The binder covered a surface of Bifidobacterium methylated-DNA--protein-cysteine methyltransferase made of several helical segments and their neighbouring loops, where basic, aromatic and small side chains lay close together.

Target sequence: MQGFATYASEYGPVRVDWQDDAVVRLRIIPQADYDADGAGETTGLTDETFRELEQYFAGELRRFTVPIAFASGTPFQQAVWRALLQIPYGETRTYAQIAEAVGHPKAVRAVGSANNRNPIPFIVPCHRVVGANGNLVGYAYGVEMKRSLLQMEMRTLGQ

Starting binder: MTLEEELEQLERMHAGNPEALAKAREAYARARTEDEREFVISDLWEALGLTEDDLEAFERANQ

Predicted starting complex, target first:
Amino acid sequence: MQGFATYASEYGPVRVDWQDDAVVRLRIIPQADYDADGAGETTGLTDETFRELEQYFAGELRRFTVPIAFASGTPFQQAVWRALLQIPYGETRTYAQIAEAVGHPKAVRAVGSANNRNPIPFIVPCHRVVGANGNLVGYAYGVEMKRSLLQMEMRTLGQ
Amino acid sequence: MTLEEELEQLERMHAGNPEALAKAREAYARARTEDEREFVISDLWEALGLTEDDLEAFERANQ
């Protein structure tokens, strides 16, 4: 069983894809793609996912509870995405720290590539990976959004 | 950008490192999976002195 639902949001249309009772992909999509593809069909899973997303963007949710699964990606990519899930709300890690955590300490560039291919942004927190000096390096939805998410998380923690 | 395209660009930008480039191209040809090719490119980055700070600059140059 698989499907999708798309929701309006302050960042544009948000598409939630699911497979076998788990979220497998999350994307902010262009309005033209929404117009072409339609809104899909909501389920209890997609509604709960979007509700948690709204709470997250409002600074009201620190932990996502919806089930996710990695339906694609190489073994290394999936290892990186699992390591991202271990980064606590309001914290960051460097690309080198993630490379070491997944057993490939020299693979910093490959971690960057895997981070940019994250199928489930926000829930799998690729925005929490930063350069060695705290520099923001790459993000699927732009460096300004990455900065905004990190600032929101730090403010929510009282920092 | 594909991994092959990235390797080609590194070969153009760093032509002064022929030994590192030749080793990377040979390893790339022997690689059997996408992960192995990613690791070849990562090894080349290290040999060329590129770091995670160069990720953004490299991506901008290729847009």

The 63-residue minibinder met this surface mainly through its third and fourth helices. Each mutant was made from, and compared with, the best design so far, called the template. All structures, gains, losses and ties described here were computed, not measured.

## Mutant 1: positions 6 and 34

The edits were glutamate 6 to tyrosine, in helix 1, and glutamate 34 to serine, in helix 3. Glu6 had formed a salt bridge with the target's Arg109, and Glu34 had rested on its Thr74. Predicted binding was worse than the template's. Tyr6 lay against Arg109 without pairing charges, and Ser34 hardly reached Thr74; either loss could have mattered.

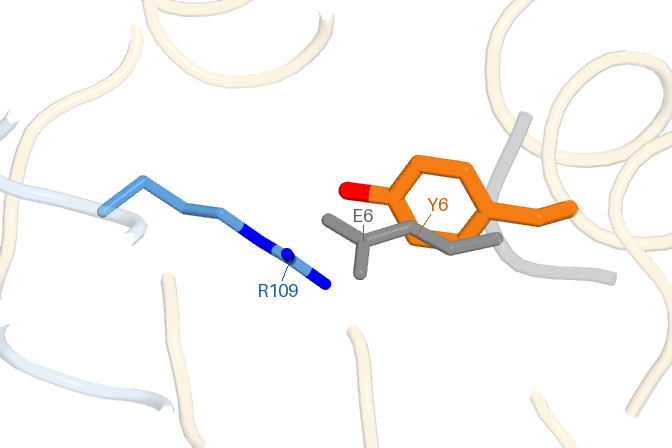
Glutamate 6 to tyrosine beside target Arg109, with the old side chain gray, the new one orange and target residues blue. Each close-up shows one of several predicted models, with close polar atoms joined by dashes; some don't hold up in repeat predictions, and the text doesn't count them.

## Mutant 2: position 41

Isoleucine 41 to leucine altered a helix 3 residue lying against the target's Arg109. Computed affinity was essentially maintained, and the template was kept. Leucine made the same contact, suggesting that either branching pattern fitted.

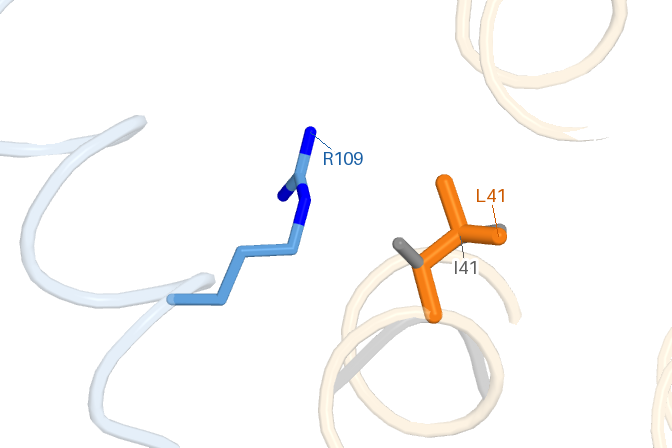
Isoleucine 41 to leucine beside target Arg109.

## Mutant 3: positions 41 and 55

Isoleucine 41 to leucine was paired with leucine 55 to methionine, in helix 4. Both old residues had touched the target's Arg109, and Leu55 also its Val137. The mutant showed improved predicted binding and became the template. Leu41 stayed on Arg109, while Met55 reached target Tyr95, Gly112 and Val137. The longer, flexible methionine probably made the difference, although it was never tried without Leu41.

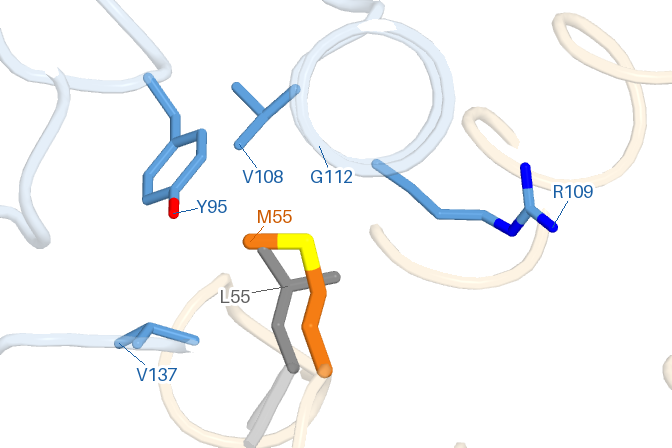
Leucine 55 to methionine among target Tyr95, Arg109, Gly112 and Val137.

## Mutant 4: position 55

Methionine 55 to valine changed the residue spanning target Tyr95, Gly112 and Val137. The edit was predicted to destabilize the complex. Val55 made no lasting contact, presumably being too short, and the binder's Glu38 lost its salt bridge to target Arg117.

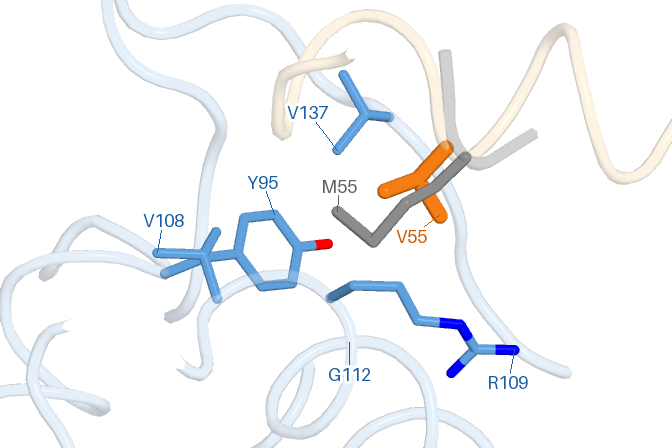
Methionine 55 to valine among target Tyr95, Gly112 and Val137.

## Mutant 5: positions 47 and 59

Alanine 47 to serine and glutamate 59 to aspartate changed two residues with no persistent target contact. The modelled complex appeared about as stable as the template's, and neither edit was kept. Ser47 remained unengaged and Asp59 only grazed target Asn116, consistent with peripheral roles.

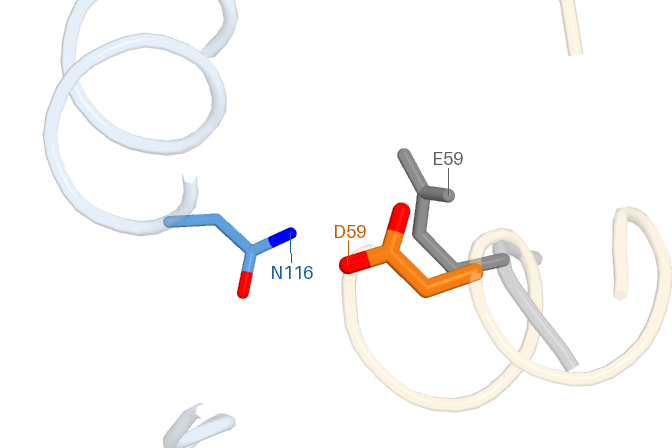
Glutamate 59 to aspartate beside target Asn116.

## Mutant 6: positions 41 and 46

Leucine 41 to proline accompanied glutamate 46 to arginine. Leu41 had leaned on target Arg109, and Glu46 had brushed target Lys106. Relative to the template, the pair greatly weakened the predicted association. The binder could not be placed reliably. Proline may have distorted helix 3, and arginine may have repelled Lys106, but the effects were not separated.

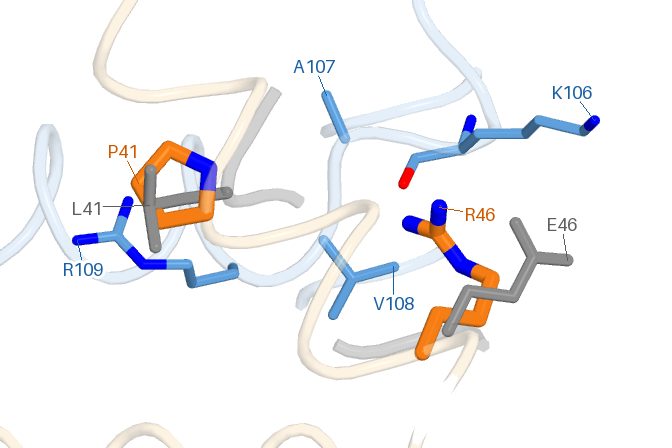
Leucine 41 to proline and glutamate 46 to arginine, overlaid on the template's pose near target Lys106 and Arg109.

## Mutant 7: positions 39 and 42

The edits were phenylalanine 39 to alanine and serine 42 to aspartate. Phe39 had nestled among target Phe76, His104, Ala107 and Ala110; Ser42 had touched Ala107 and hydrogen-bonded to the Ala110 backbone. Predicted binding was far worse than the template's, and no dependable arrangement emerged. Removing the ring or introducing the charge could each have been responsible.

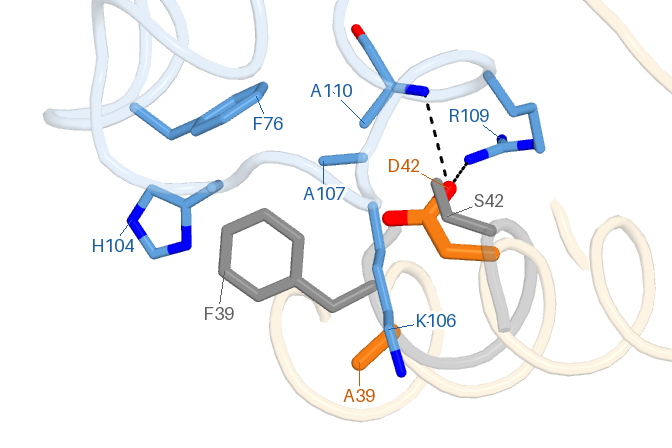
Phenylalanine 39 to alanine and serine 42 to aspartate near target Phe76, His104, Ala107 and Ala110.

## Mutant 8: position 41

Leucine 41 to glutamate put an acid where a nonpolar side chain had met target Arg109. Computed affinity decreased. Glu41 formed a salt bridge with Arg109, but the binder's Glu38 lost its own. The edit apparently exchanged one ion pair for another while giving up leucine's nonpolar surface.

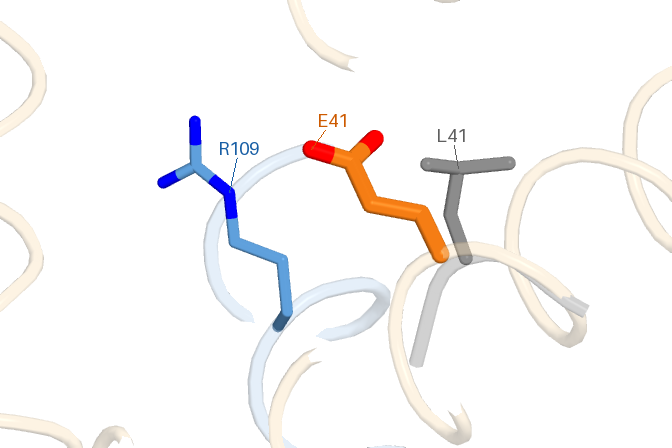
Leucine 41 to glutamate beside target Arg109.

## Mutant 9: position 38

Glutamate 38 to aspartate shortened a helix 3 residue that had paired with target Arg109 and Arg117 and hydrogen-bonded to Ser113. The mutant showed nearly unchanged predicted binding and was not retained. Asp38 lost Arg117 and Ser113 but kept the Arg109 salt bridge, adding a backbone hydrogen bond there and contact with Ala110. Charge seemed to matter more than reach.

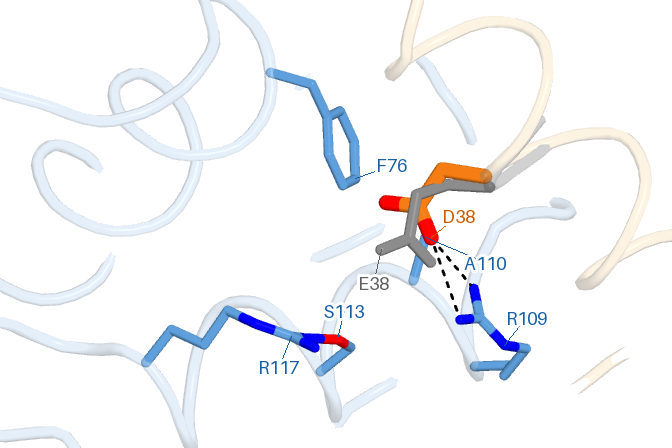
Glutamate 38 to aspartate near target Arg109, Ala110, Ser113 and Arg117.

## Mutant 10: position 6

Glutamate 6 to tyrosine, now alone, replaced a salt-bridge partner of target Arg109. The computed result was a destabilized complex. Tyr6 touched Arg109 and hydrogen-bonded to it, but these neutral contacts apparently could not replace an ion pair.

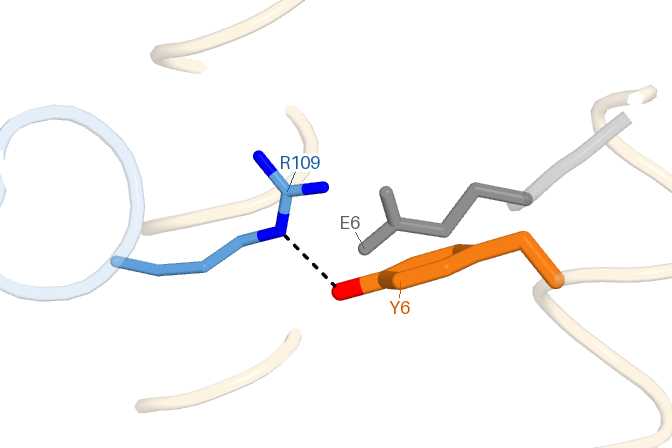
Glutamate 6 to tyrosine beside target Arg109.

## Mutant 11: position 39

Phenylalanine 39 to valine exchanged the ring amid target Phe76, His104, Ala107 and Ala110 for a branched side chain. The modelled complex appeared far less stable than the template's, and its geometry was uncertain. Valine, although nonpolar, was probably too small to fill this patch.

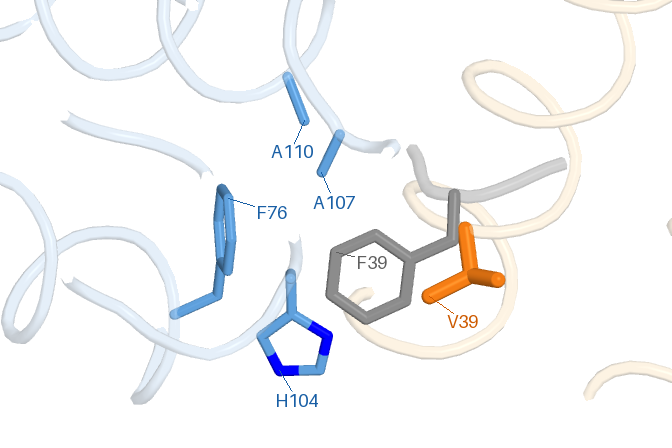
Phenylalanine 39 to valine among target Phe76, His104, Ala107 and Ala110.

## Mutant 12: position 34

Glutamate 34 to leucine altered the residue resting on target Thr74. The edit strengthened the predicted association and entered the template. Leu34 touched the same threonine, so the contacts alone did not explain the gain. Leucine may have suited the threonine's methyl group better, or steadied helix 3.

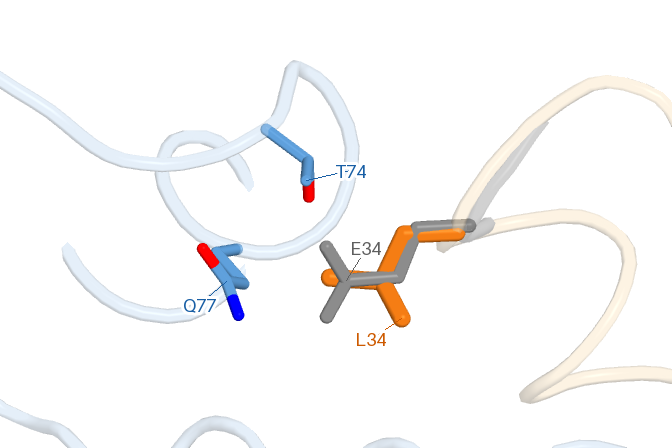
Glutamate 34 to leucine near target Thr74 and Gln77.

## Mutant 13: position 42

Serine 42 to aspartate was tried alone, where serine had contacted target Ala107 and the Ala110 backbone. Predicted binding was better than the template's, and the edit was carried forward. Asp42 hydrogen-bonded to the backbone of target Val108, Arg109 and Ala110 and formed a salt bridge with Arg109. Its carboxylate probably capped the start of that helix, where backbone amides lacked helical partners. This pointed to the loss of Phe39 as the trouble in mutant 7.

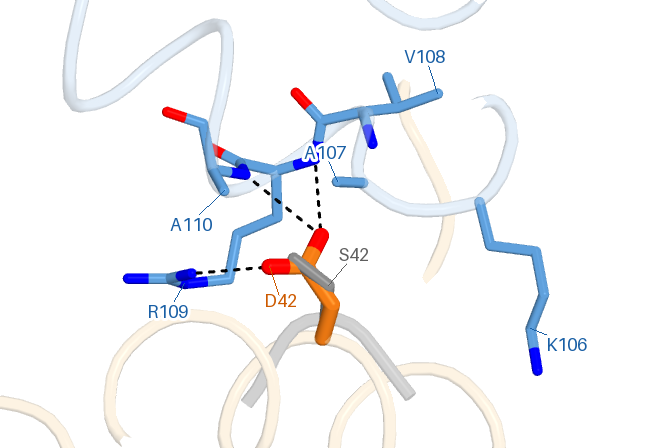
Serine 42 to aspartate near target Ala107, Val108, Arg109 and Ala110.

## Mutant 14: position 43

Aspartate 43 to glutamate lengthened a helix 3 residue without a regular target partner. Computed affinity stayed about level, and the template stood. Glu43 likewise found no partner, which probably explained the tie.

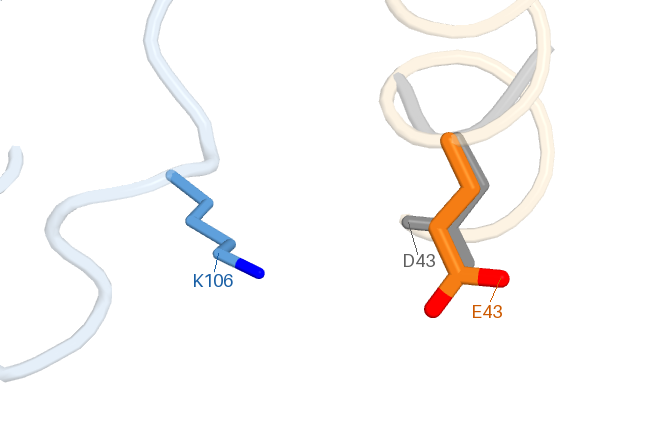
Aspartate 43 to glutamate with target Lys106.

## Mutant 15: positions 6 and 52

Glutamate 6 to glutamine came with glutamate 52 to arginine, in helix 4. Glu6 had paired with target Arg109, while Glu52 had touched the target loop at Gly131 and hydrogen-bonded to the Ala132 backbone. The mutant showed greatly reduced predicted binding. Gln6 only skimmed target Arg109 and Arg117, Arg52 lay on target Tyr95, and the binder's Met55 left Tyr95 and Val137 for Arg109. Both the lost ion pair and the rearranged packing may have contributed.

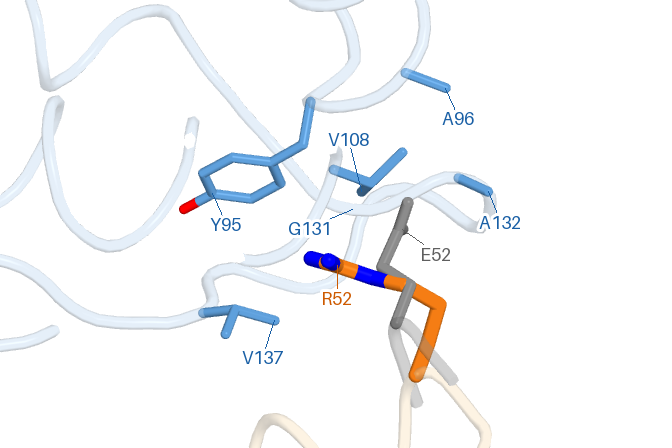
Glutamate 52 to arginine near target Tyr95, Gly131, Ala132 and Val137.

## Mutant 16: position 38

Glutamate 38 to lysine reversed the charge of a residue contacting target Arg109, Ala110 and Ser113. The edit was predicted to destabilize the complex severely. No trustworthy placement remained, plausibly because lysine repelled the arginine that both glutamate and aspartate had attracted.

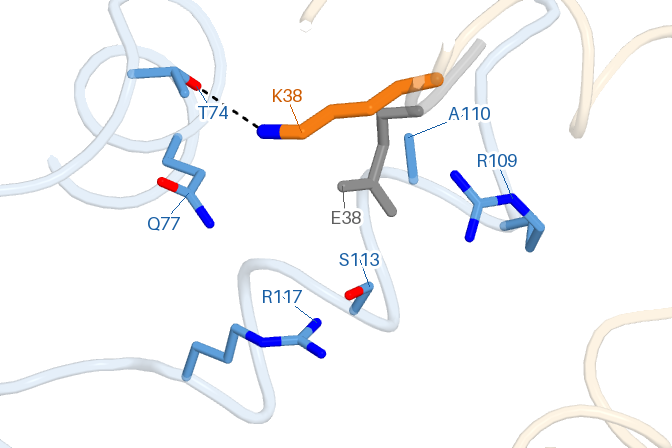
Glutamate 38 to lysine near target Arg109, Ala110, Ser113 and Arg117.

## Mutant 17: position 6

Glutamate 6 to arginine put a base where an acid had paired with target Arg109. The modelled complex appeared much less stable than the template's. Arg6 sat close to target Arg109 and Arg117, and the binder's Met1 lost its backbone hydrogen bond to Arg117. Repulsion probably compounded the loss of the salt bridge.

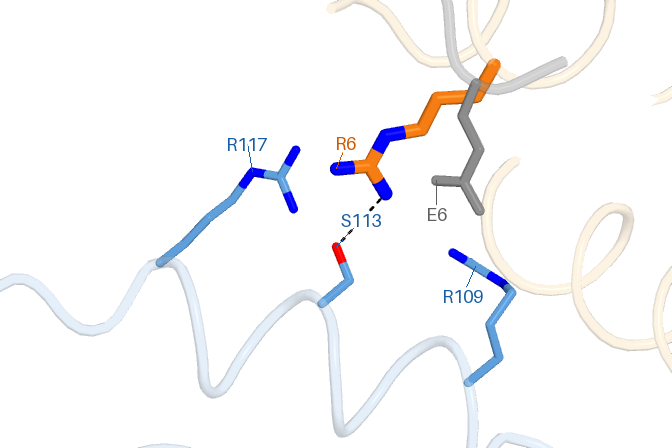
Glutamate 6 to arginine near target Arg109, Ser113 and Arg117.

## Mutant 18: position 43

Aspartate 43 to glutamine neutralized a residue with no sustained target contact. Relative to the template, it did not appreciably alter the predicted association and was not kept. Gln43 also remained unengaged, suggesting that charge here mattered little.

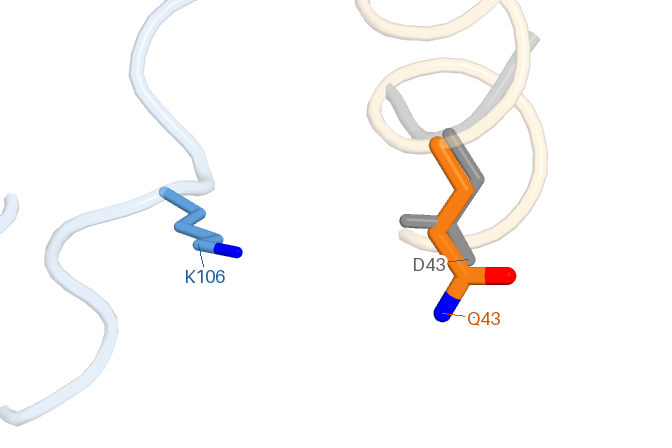
Aspartate 43 to glutamine with target Lys106.

## What the predictions favored

The best design was mutant 13, with predicted binding far better than the starting binder's. It carried glutamate 34 to leucine, isoleucine 41 to leucine, serine 42 to aspartate and leucine 55 to methionine.

Final binder: MTLEEELEQLERMHAGNPEALAKAREAYARARTLDEREFVLDDLWEALGLTEDDMEAFERANQ

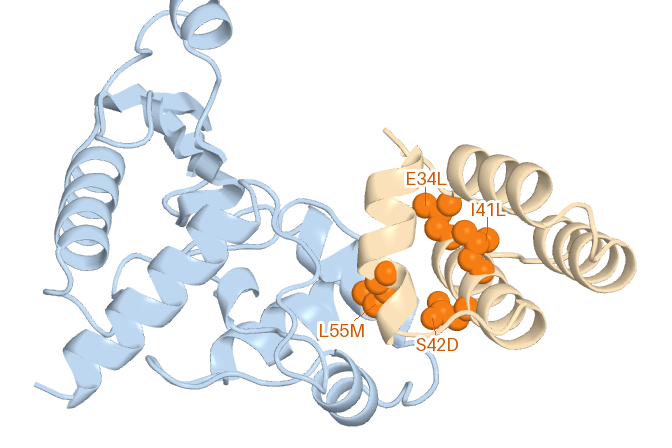
The final complex, with the target pale blue, the binder pale orange and side chains differing from the start as orange spheres.

The predictions favored a binder organized around the target's Arg109, with acids at binder positions 6, 38 and 42. Either acid served at 38, and aspartate at 42 also engaged the target's backbone. Position 41 did better with leucine or isoleucine against that arginine than with another acid.

Around this charged centre, they favored a large aromatic ring at binder position 39, leucine at 34 against target Thr74, and a long, flexible methionine at 55 reaching target Tyr95 and Val137. Binder positions 43, 47 and 59 tolerated the mild edits tried. The predictions argued against positive charge at 6 or 38, tyrosine at 6, and small side chains at 39 or 55. Proline within helix 3 and arginine at 46 or 52 were also suspect, although each was tested only alongside another edit.